# Designing a minibinder against a fungal DUF6593 protein

The target is a DUF6593 domain-containing protein from a fungus of the class Agaricomycetes. Its binding site consists mostly of beta strands and neighbouring loops, with hydrophobic side chains lying among polar and charged ones.

Target sequence: MPHIDQPQRLNLTTTSLQNVIISNATDVIYYEVVTPKWEPSVTRVSKMDPKTQELEIIAEMQNIVLDKATKKIASPATVRLRGQQFRPTGDFWLKDGVAGTDSRGARFRGKDGKYYQWRERKRKLELIRTDDPEPKPVAIYHRHRRYFPVLPMLRQPYLEVQPSVMETLDSLIVSFLLMEQTKRS

The starting design is a helical minibinder of 71 residues that meets the target through its first helix.

Starting sequence: MSNSEKLKIRKGHFILSNIYEEKFGKMSSDDARKLAYAASDELSKADNIEKVVKKLIDNPELLKKALKKAK

Here is the predicted structure of the unmutated complex.
């Protein structure tokens, strides 16, 4: 990945988290999330290599299909990261040793070896470093807004990500999808 | 065609295949791909790909004409 030393805005093409492209303005950062209509039980997350321009699957999610006729699905039951076996989605998150924390099921270890947690703050979903006693967000998800009722969506949803997370961006994207899909279900 | 233009067309295809079926039913991914290629000049010049795609979805005669042209 080219060196990135400025915050990046990653636009989401649609509001669906089961079928969406997440990319920055230059497409150096580019992810696809696909749930085929003929196989709604499987969602695949792929990353484009900016050098080869080839897509590589980085994660797969198995959804619970609630109604085959309407293709209604629940949040993912299992997830598989590249080169690993499918595991229950709950195993993606670190298990907190303290019962009753509101952050249970939202903390994970990035590929950079650092610990991160998603939290809801001021109606935004924020990613923080958990080893920072006064953490500033390293990523923020801005949901879409309508300014006027008669106009189509004027602003796409987007993720704002800091340079410090570029080495674990795959984990950030996968964790974001798991967190936000669960909140919507 | 440039790489930037190819990715804009791919984003258009992705949006068409996923949104159009929800609103109108029955556009296959292959038809959405053909439509994205037929609209490639507009998509490659667009500041906002979503607006171009919504224009195509909201205008059935443009959609029909574009699909016929793409064969």
């Amino acid at each position: 990945m080219p060196h990135i030393d400025q915050p990046q805005r990653l636009n989401l093409t649609t509001t669906s988290l089961q079928n969406v492209i997440i990319s920055n303005a230059t497409d150096v950062i580019y992810y696809e999330v696909v749930t085929p209509k003929w196989e709604p039980s499987v969602t695949r997350v792929s990353k484009m290599d900016p050098k080869t321009q080839e897509l590589e699957i980085i994660a797969e999610m198995q959804n619970i299909v609630l109604d085959k006729a309407t293709k209604k699905i629940a949040s993912p039951a299992t997830v598989r990261l590249r080169g690993q076996q499918f595991r229950p989605t709950g195993d993606f998150w670190l298990k907190d040793g303290v019962a009753g924390t509101d952050s249970r099921g939202a903390r994970f270890r990035g590929k950079d070896g650092k610990y991160y947690q998603w939290r809801e703050r001021k109606r935004k979903l924020e990613l923080i470093r958990t080893d920072d006693p006064e953490p500033k967000p390293v990523a923020i998800y801005h949901r879409h807004r309508r300014y006027f009722p008669v106009l189509p969506m004027l602003r796409q949803p987007y993720l704002e990500v800091q340079p410090s997370v570029m080495e674990t961006l795959d984990s950030l994207i996968v964790s974001f999808l798991l967190m936000e899909q669960t909140k919507r279900s | 065609m440039s790489n930037s233009e190819k990715l804009k067309i791919r984003k258009g295809h992705f949006i068409l295949s996923n949104i159009y079926e929800e609103k109108f039913g029955k556009m296959s991914s292959d038809d959405a791909r053909k439509l994205a290629y037929a609209a490639s000049d507009e998509l490659s010049k667009a500041d906002n790909i979503e607006k171009v795609v919504k224009k195509l979805i909201d205008n059935p005669e443009l959609l029909k004409k574009a699909l016929k042209k793409a064969k």

All the structures and binding effects described here are predicted by computation, and none has been measured.

## The middle of the first helix

What does aspartate in place of the binder's Asn18 do?

Predicted affinity increases, and this becomes the best design so far. Asn18 only grazes target Asn19, whereas Asp18 settles against target Thr14, perhaps a better fit for a short polar side chain. Binder Lys23 also gains a hydrogen bond to the backbone of target Val150.

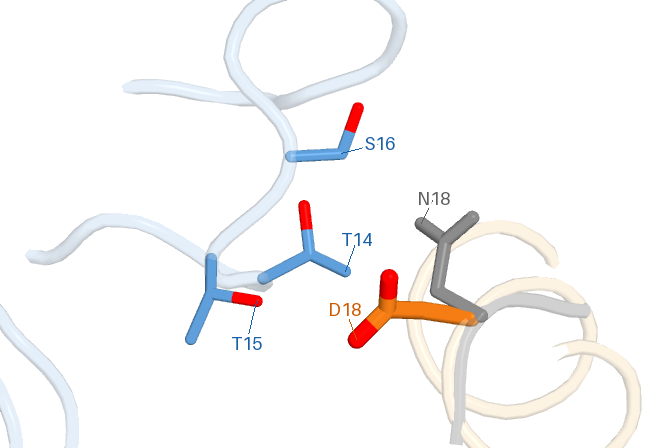
Aspartate (orange) in place of Asn18 (gray), with target Thr14, Thr15 and Ser16 in blue. Each close-up shows one of several predicted models, with close polar atoms joined by dashes; only those that persist from model to model count as bonds in the text.

How does the binder fare with isoleucine in place of Phe14?

Predicted binding is much weaker. The phenylalanine ring lies across target Asn19, Val20, Ile21 and Val34, while the isoleucine variant cannot be placed reliably on the target. Both residues are hydrophobic, so this strand surface probably needs the ring's breadth and flatness.

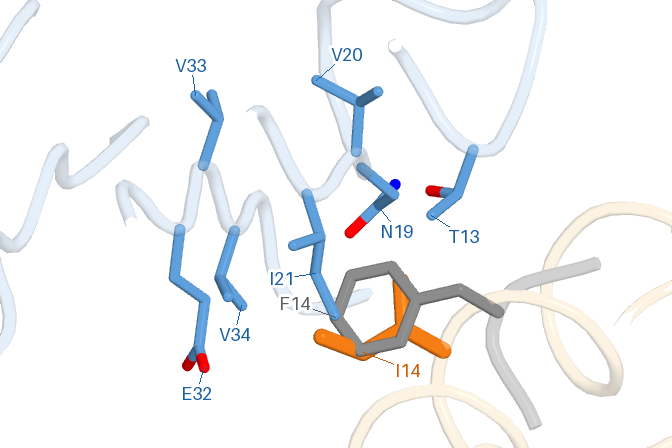
Isoleucine in place of Phe14, near target Asn19, Val20, Ile21 and Val34.

What happens with glycine in place of binder Lys11?

The predicted effect is strongly negative, with no dependable binding arrangement. Lys11 rests against target Thr13 and Ile21, hydrogen bonds to Ser23 and forms a salt bridge with Asp27. Glycine has no side chain to do any of this, and it also tends to loosen helices.

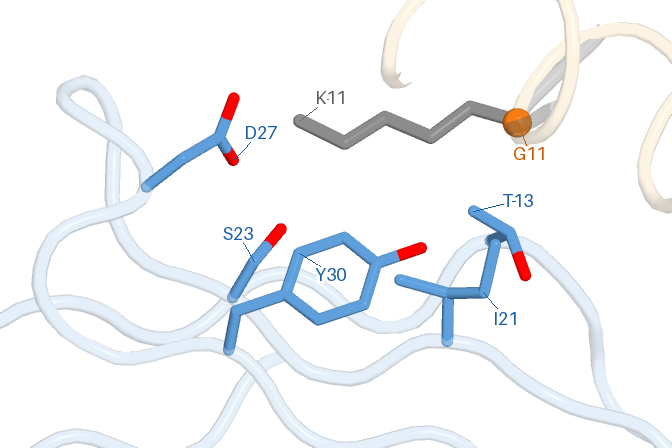
Glycine in place of Lys11, with target Thr13, Ile21, Ser23, Asp27 and Tyr30.

And histidine in place of Lys11?

Predicted affinity decreases sharply, and the binder's position is again uncertain. Histidine is bulky and can hydrogen bond, but it is shorter than lysine and mostly uncharged. Together, these two rounds suggest that reaching target Ser23 and Asp27 takes a long, flexible chain with a positive tip.

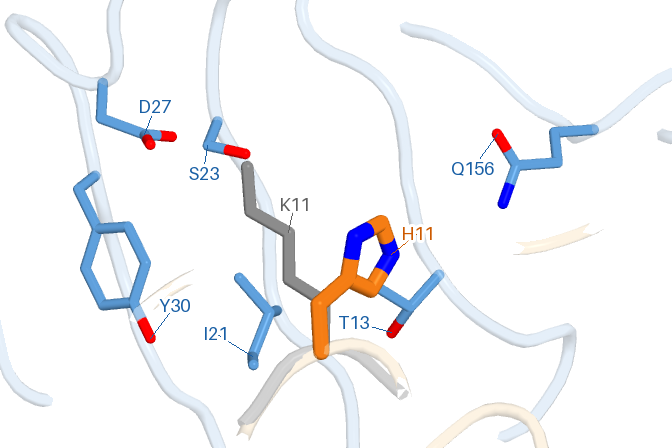
Histidine in place of Lys11, with target Thr13, Ile21, Ser23 and Asp27.

What comes of giving the binder histidine in place of Ile15 and tryptophan in place of Glu22?

The pair is predicted to destabilize the complex greatly. Ile15 sits against target Thr13, Glu22 hardly reaches target Arg146, and the variant has no trustworthy placement. Losing a compact hydrophobic contact could be responsible, as could adding a large ring, but this round cannot separate them.

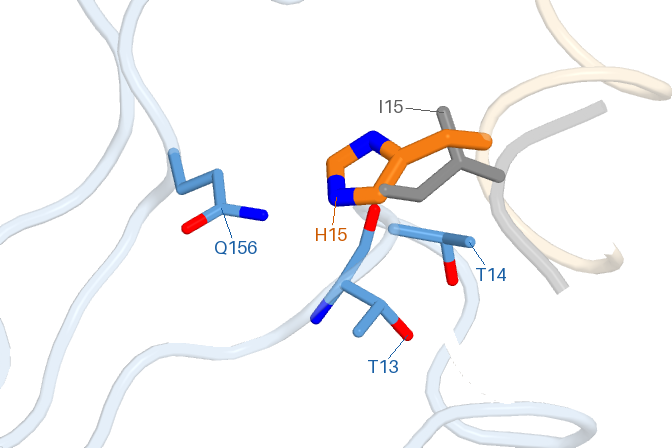
Histidine in place of Ile15, near target Thr13, Thr14 and Gln156.

## Toward the ends of the first helix

Does leucine in place of binder Asn3 change anything?

Predicted binding stays about the same, so Asn3 is kept. Either side chain leans on target Gln53, suggesting that the amide is not essential. Elsewhere, binder Arg10 picks up contact with target Ile21, while binder Lys23 loses its hydrogen bond to target Val150.

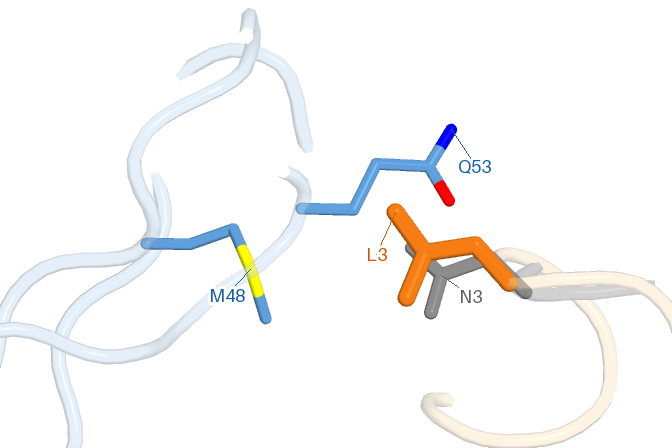
Leucine in place of Asn3, with target Met48 and Gln53.

What about glutamate in place of binder Leu7?

The modelled interaction gets far weaker, and no convincing complex emerges. Leu7 nestles among target Asp27, Tyr30 and Met48. Glutamate would put a negative charge beside that aspartate and against largely nonpolar side chains, both likely to be unfavorable.

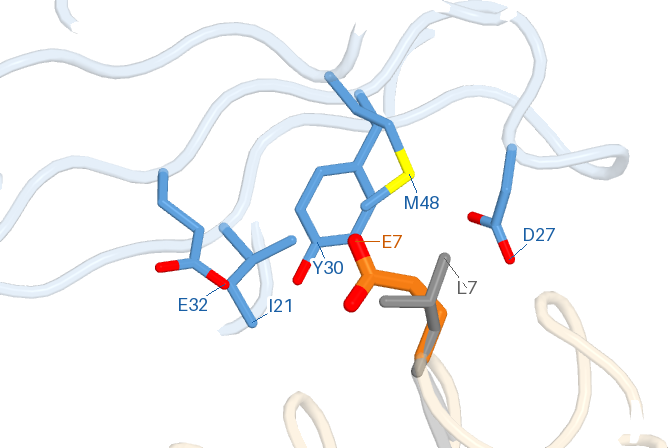
Glutamate in place of Leu7, near target Asp27, Tyr30, Glu32 and Met48.

What follows from a charge reversal, arginine in place of binder Glu21?

The predicted effect is roughly neutral, and Glu21 stays. Its salt bridge with target Lys37 gives way to a glancing contact between arginine and target Ser16, and binder Lys23 again loses its hydrogen bond. Neither lost interaction appears essential in this design.

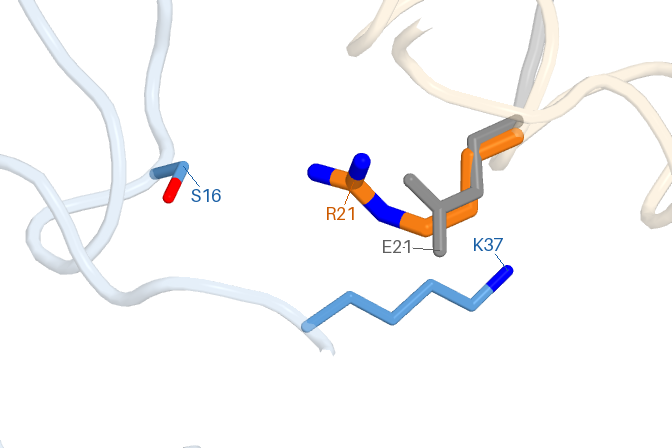
Arginine in place of Glu21, with target Ser16 and Lys37.

How does methionine in place of binder Leu7 compare?

Predicted affinity decreases, though less than with glutamate. Leucine's contacts with target Asp27, Tyr30 and Met48 cannot be compared directly with methionine's, because the variant's placement is unreliable. Hydrophobicity alone seems insufficient here, and leucine's compact, branched shape may matter too.

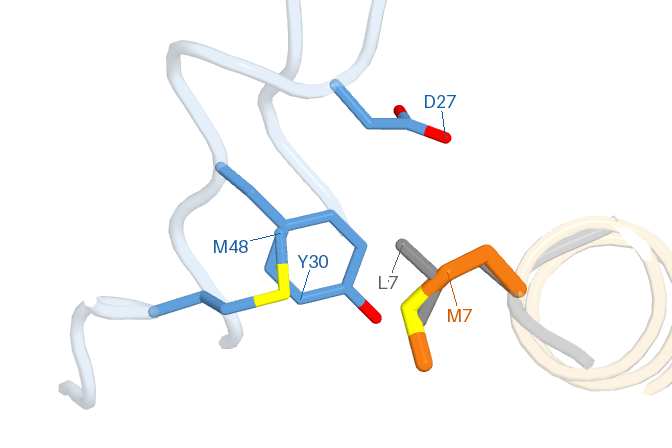
Methionine in place of Leu7, with target Asp27, Tyr30 and Met48.

## The loops and the rim of the interface

What if the binder takes glutamate in place of Lys26, in the loop after its first helix, and tyrosine in place of Leu56, in its third helix?

Predicted binding is much stronger, and both mutations join Asp18 in the best design so far. Lys26 has no lasting target contact, but Glu26 lies against target Lys71, where a negative charge is plausibly more welcome. Position 56 makes no consistent contact with either side chain, though it could act through the binder's fold, so neither mutation can claim the credit alone.

Elsewhere, binder Lys11 gains contact with target Tyr30, while binder Lys23 and Lys54 let go of target Val150 and Pro152, respectively.

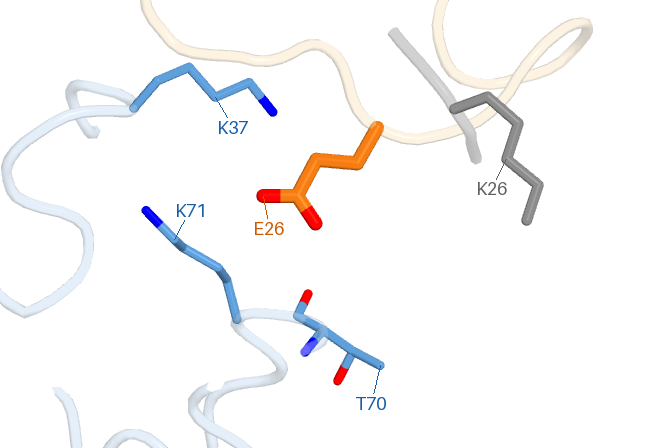
Glutamate in place of Lys26, with target Lys37, Thr70 and Lys71.

Does aspartate in place of Asn48, in another binder loop, matter?

The modelled interaction is essentially unchanged, and the mutation is left behind. Neither residue engages the target, so the added charge has no evident partner there.

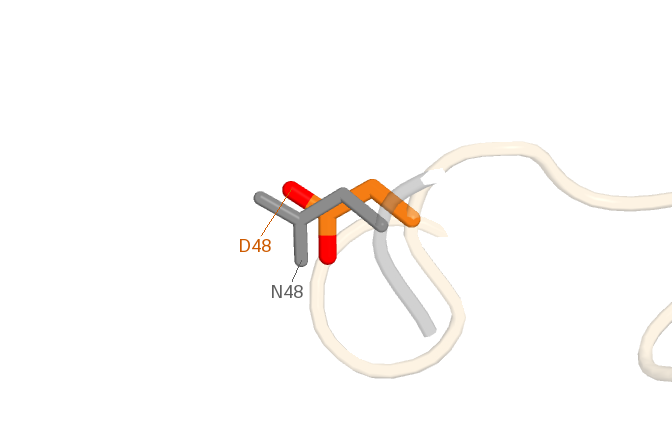
Aspartate in place of Asn48, with no target residue close enough to draw.

What is the effect of serine in place of Ile19 with histidine in place of Glu21, both in the binder's first helix?

The predicted effect is negative, and neither is kept. Position 19 has no steady target contact before or after, His21 does not replace the salt bridge to target Lys37, and binder Lys11 parts from target Tyr30. Since arginine at position 21 is tolerated in an earlier design, the missing bridge may not be the whole cause. Serine might also make the helix less stable.

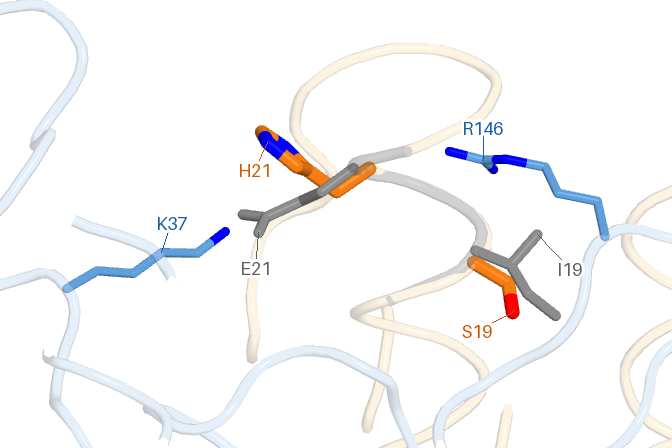
Histidine in place of Glu21 and serine in place of Ile19, with target Lys37 and Arg146.

How about glutamine in place of His13, in the same helix?

This mutation is predicted to stabilize the complex, and it enters the best design so far. Neither side chain holds a contact with the target, so the contacts do not explain the gain.

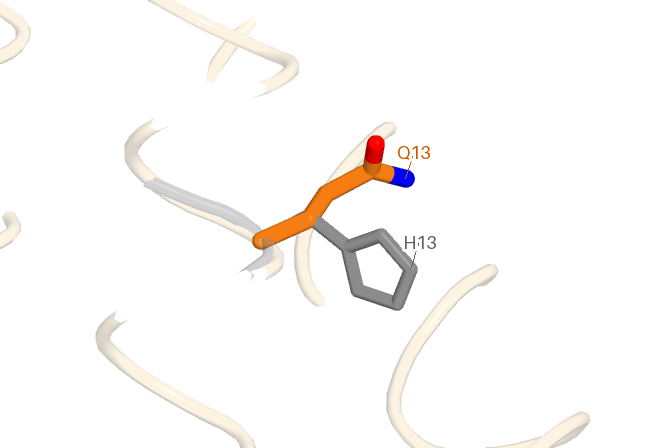
Glutamine in place of His13, with no target residue near enough to show.

What does proline in place of the binder's Glu26 do?

Predicted affinity holds about level, and Glu26 remains. In the best design so far, Glu26 only brushes target Lys37 and Thr70, while proline rests against Thr70. A negative charge at this position therefore seems dispensable, which cautions against attributing the earlier gain to attraction toward target Lys71.

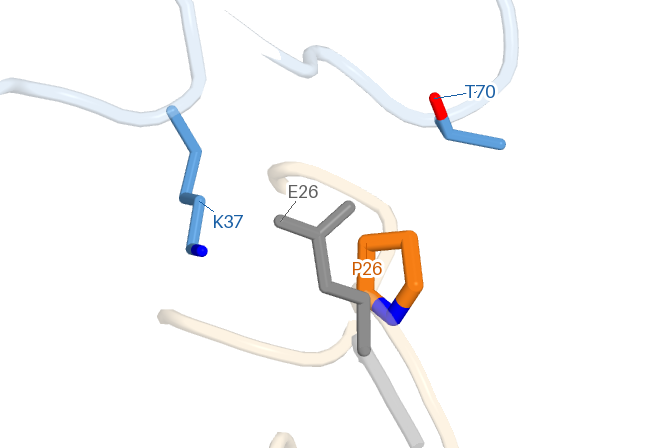
Proline in place of Glu26, with target Lys37 and Thr70.

## The helix face over the target's strands

What happens with valine in place of binder Arg10 and glutamate in place of binder Asp18?

The modelled interaction gets much weaker, leaving the binder with no well-defined position. Arg10 lies against target Ile21 and forms a salt bridge with target Glu32, which valine cannot supply. Glutamate keeps the charge of Asp18 but may be too long for its spot beside target Thr14. Either mutation, or both, could account for the loss.

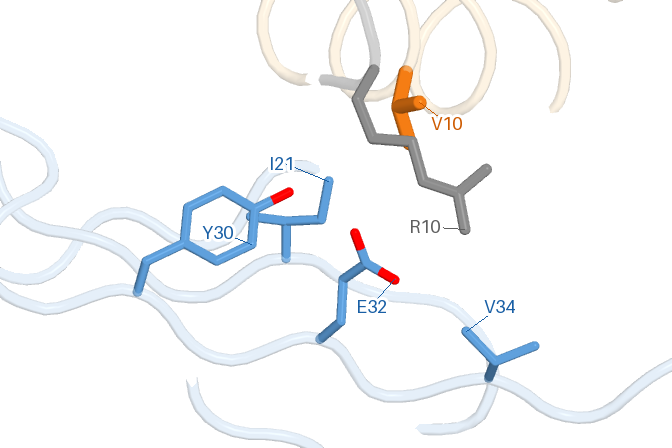
Valine in place of Arg10, with target Ile21, Tyr30, Glu32 and Val34.

How does tyrosine in place of binder Leu7 fare?

Predicted binding is weaker, so leucine stays. Tyrosine still touches target Tyr30 and Met48 and adds a hydrogen bond to the backbone of target Gln53. However, it loses contact with target Asp27, and binder Lys11 comes away from target Tyr30. The larger ring may disturb the local fit more than the new bond can repay.

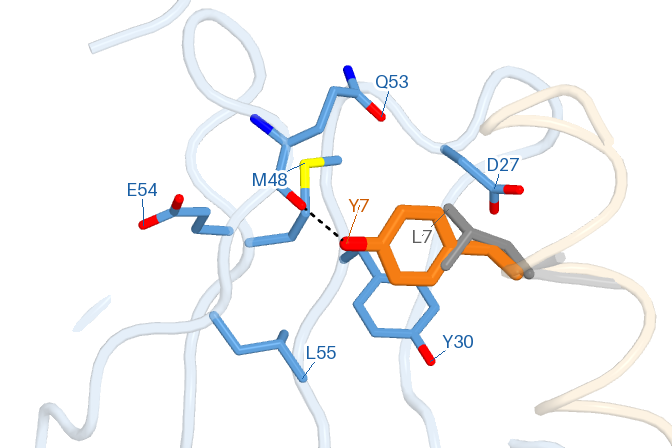
Tyrosine in place of Leu7, near target Asp27, Tyr30, Met48 and Gln53.

## The interface as a whole

The best design overall carries glutamine in place of His13, aspartate in place of Asn18, glutamate in place of Lys26 and tyrosine in place of Leu56. Its predicted binding is much stronger than the starting design's, and its interface is modelled with confidence.

Final sequence: MSNSEKLKIRKGQFILSDIYEEKFGEMSSDDARKLAYAASDELSKADNIEKVVKKYIDNPELLKKALKKAK

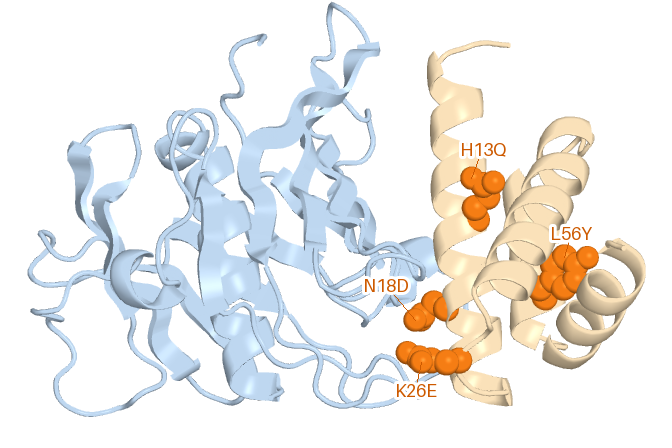
The whole final complex, with the target pale blue, the binder pale orange and the side chains that differ from the start as orange spheres.

What, then, does this target want from a binder?

The predictions favor a helix laid across the target's strands, anchored at binder positions 7, 11 and 14. They prefer a compact, branched leucine at 7 against target Tyr30 and Met48, a long, positive lysine at 11 reaching target Ser23 and Asp27, and a flat phenylalanine at 14 over target Asn19, Val20, Ile21 and Val34. Aspartate is favored over asparagine at 18, beside target Thr14.

Binder Arg10, paired with target Glu32, and Ile15, against target Thr13, look worth keeping, although neither is tested alone. The predictions also favor binder Gln13 and the combination of Glu26 and Tyr56, for reasons the contacts leave unsettled. Binder positions 3, 21, 26 and 48 each tolerate a substitution.

The changes predicted to be best avoided are a charged, more flexible or bulkier side chain at position 7, a shorter, uncharged one at 11, and loss of the aromatic ring at 14.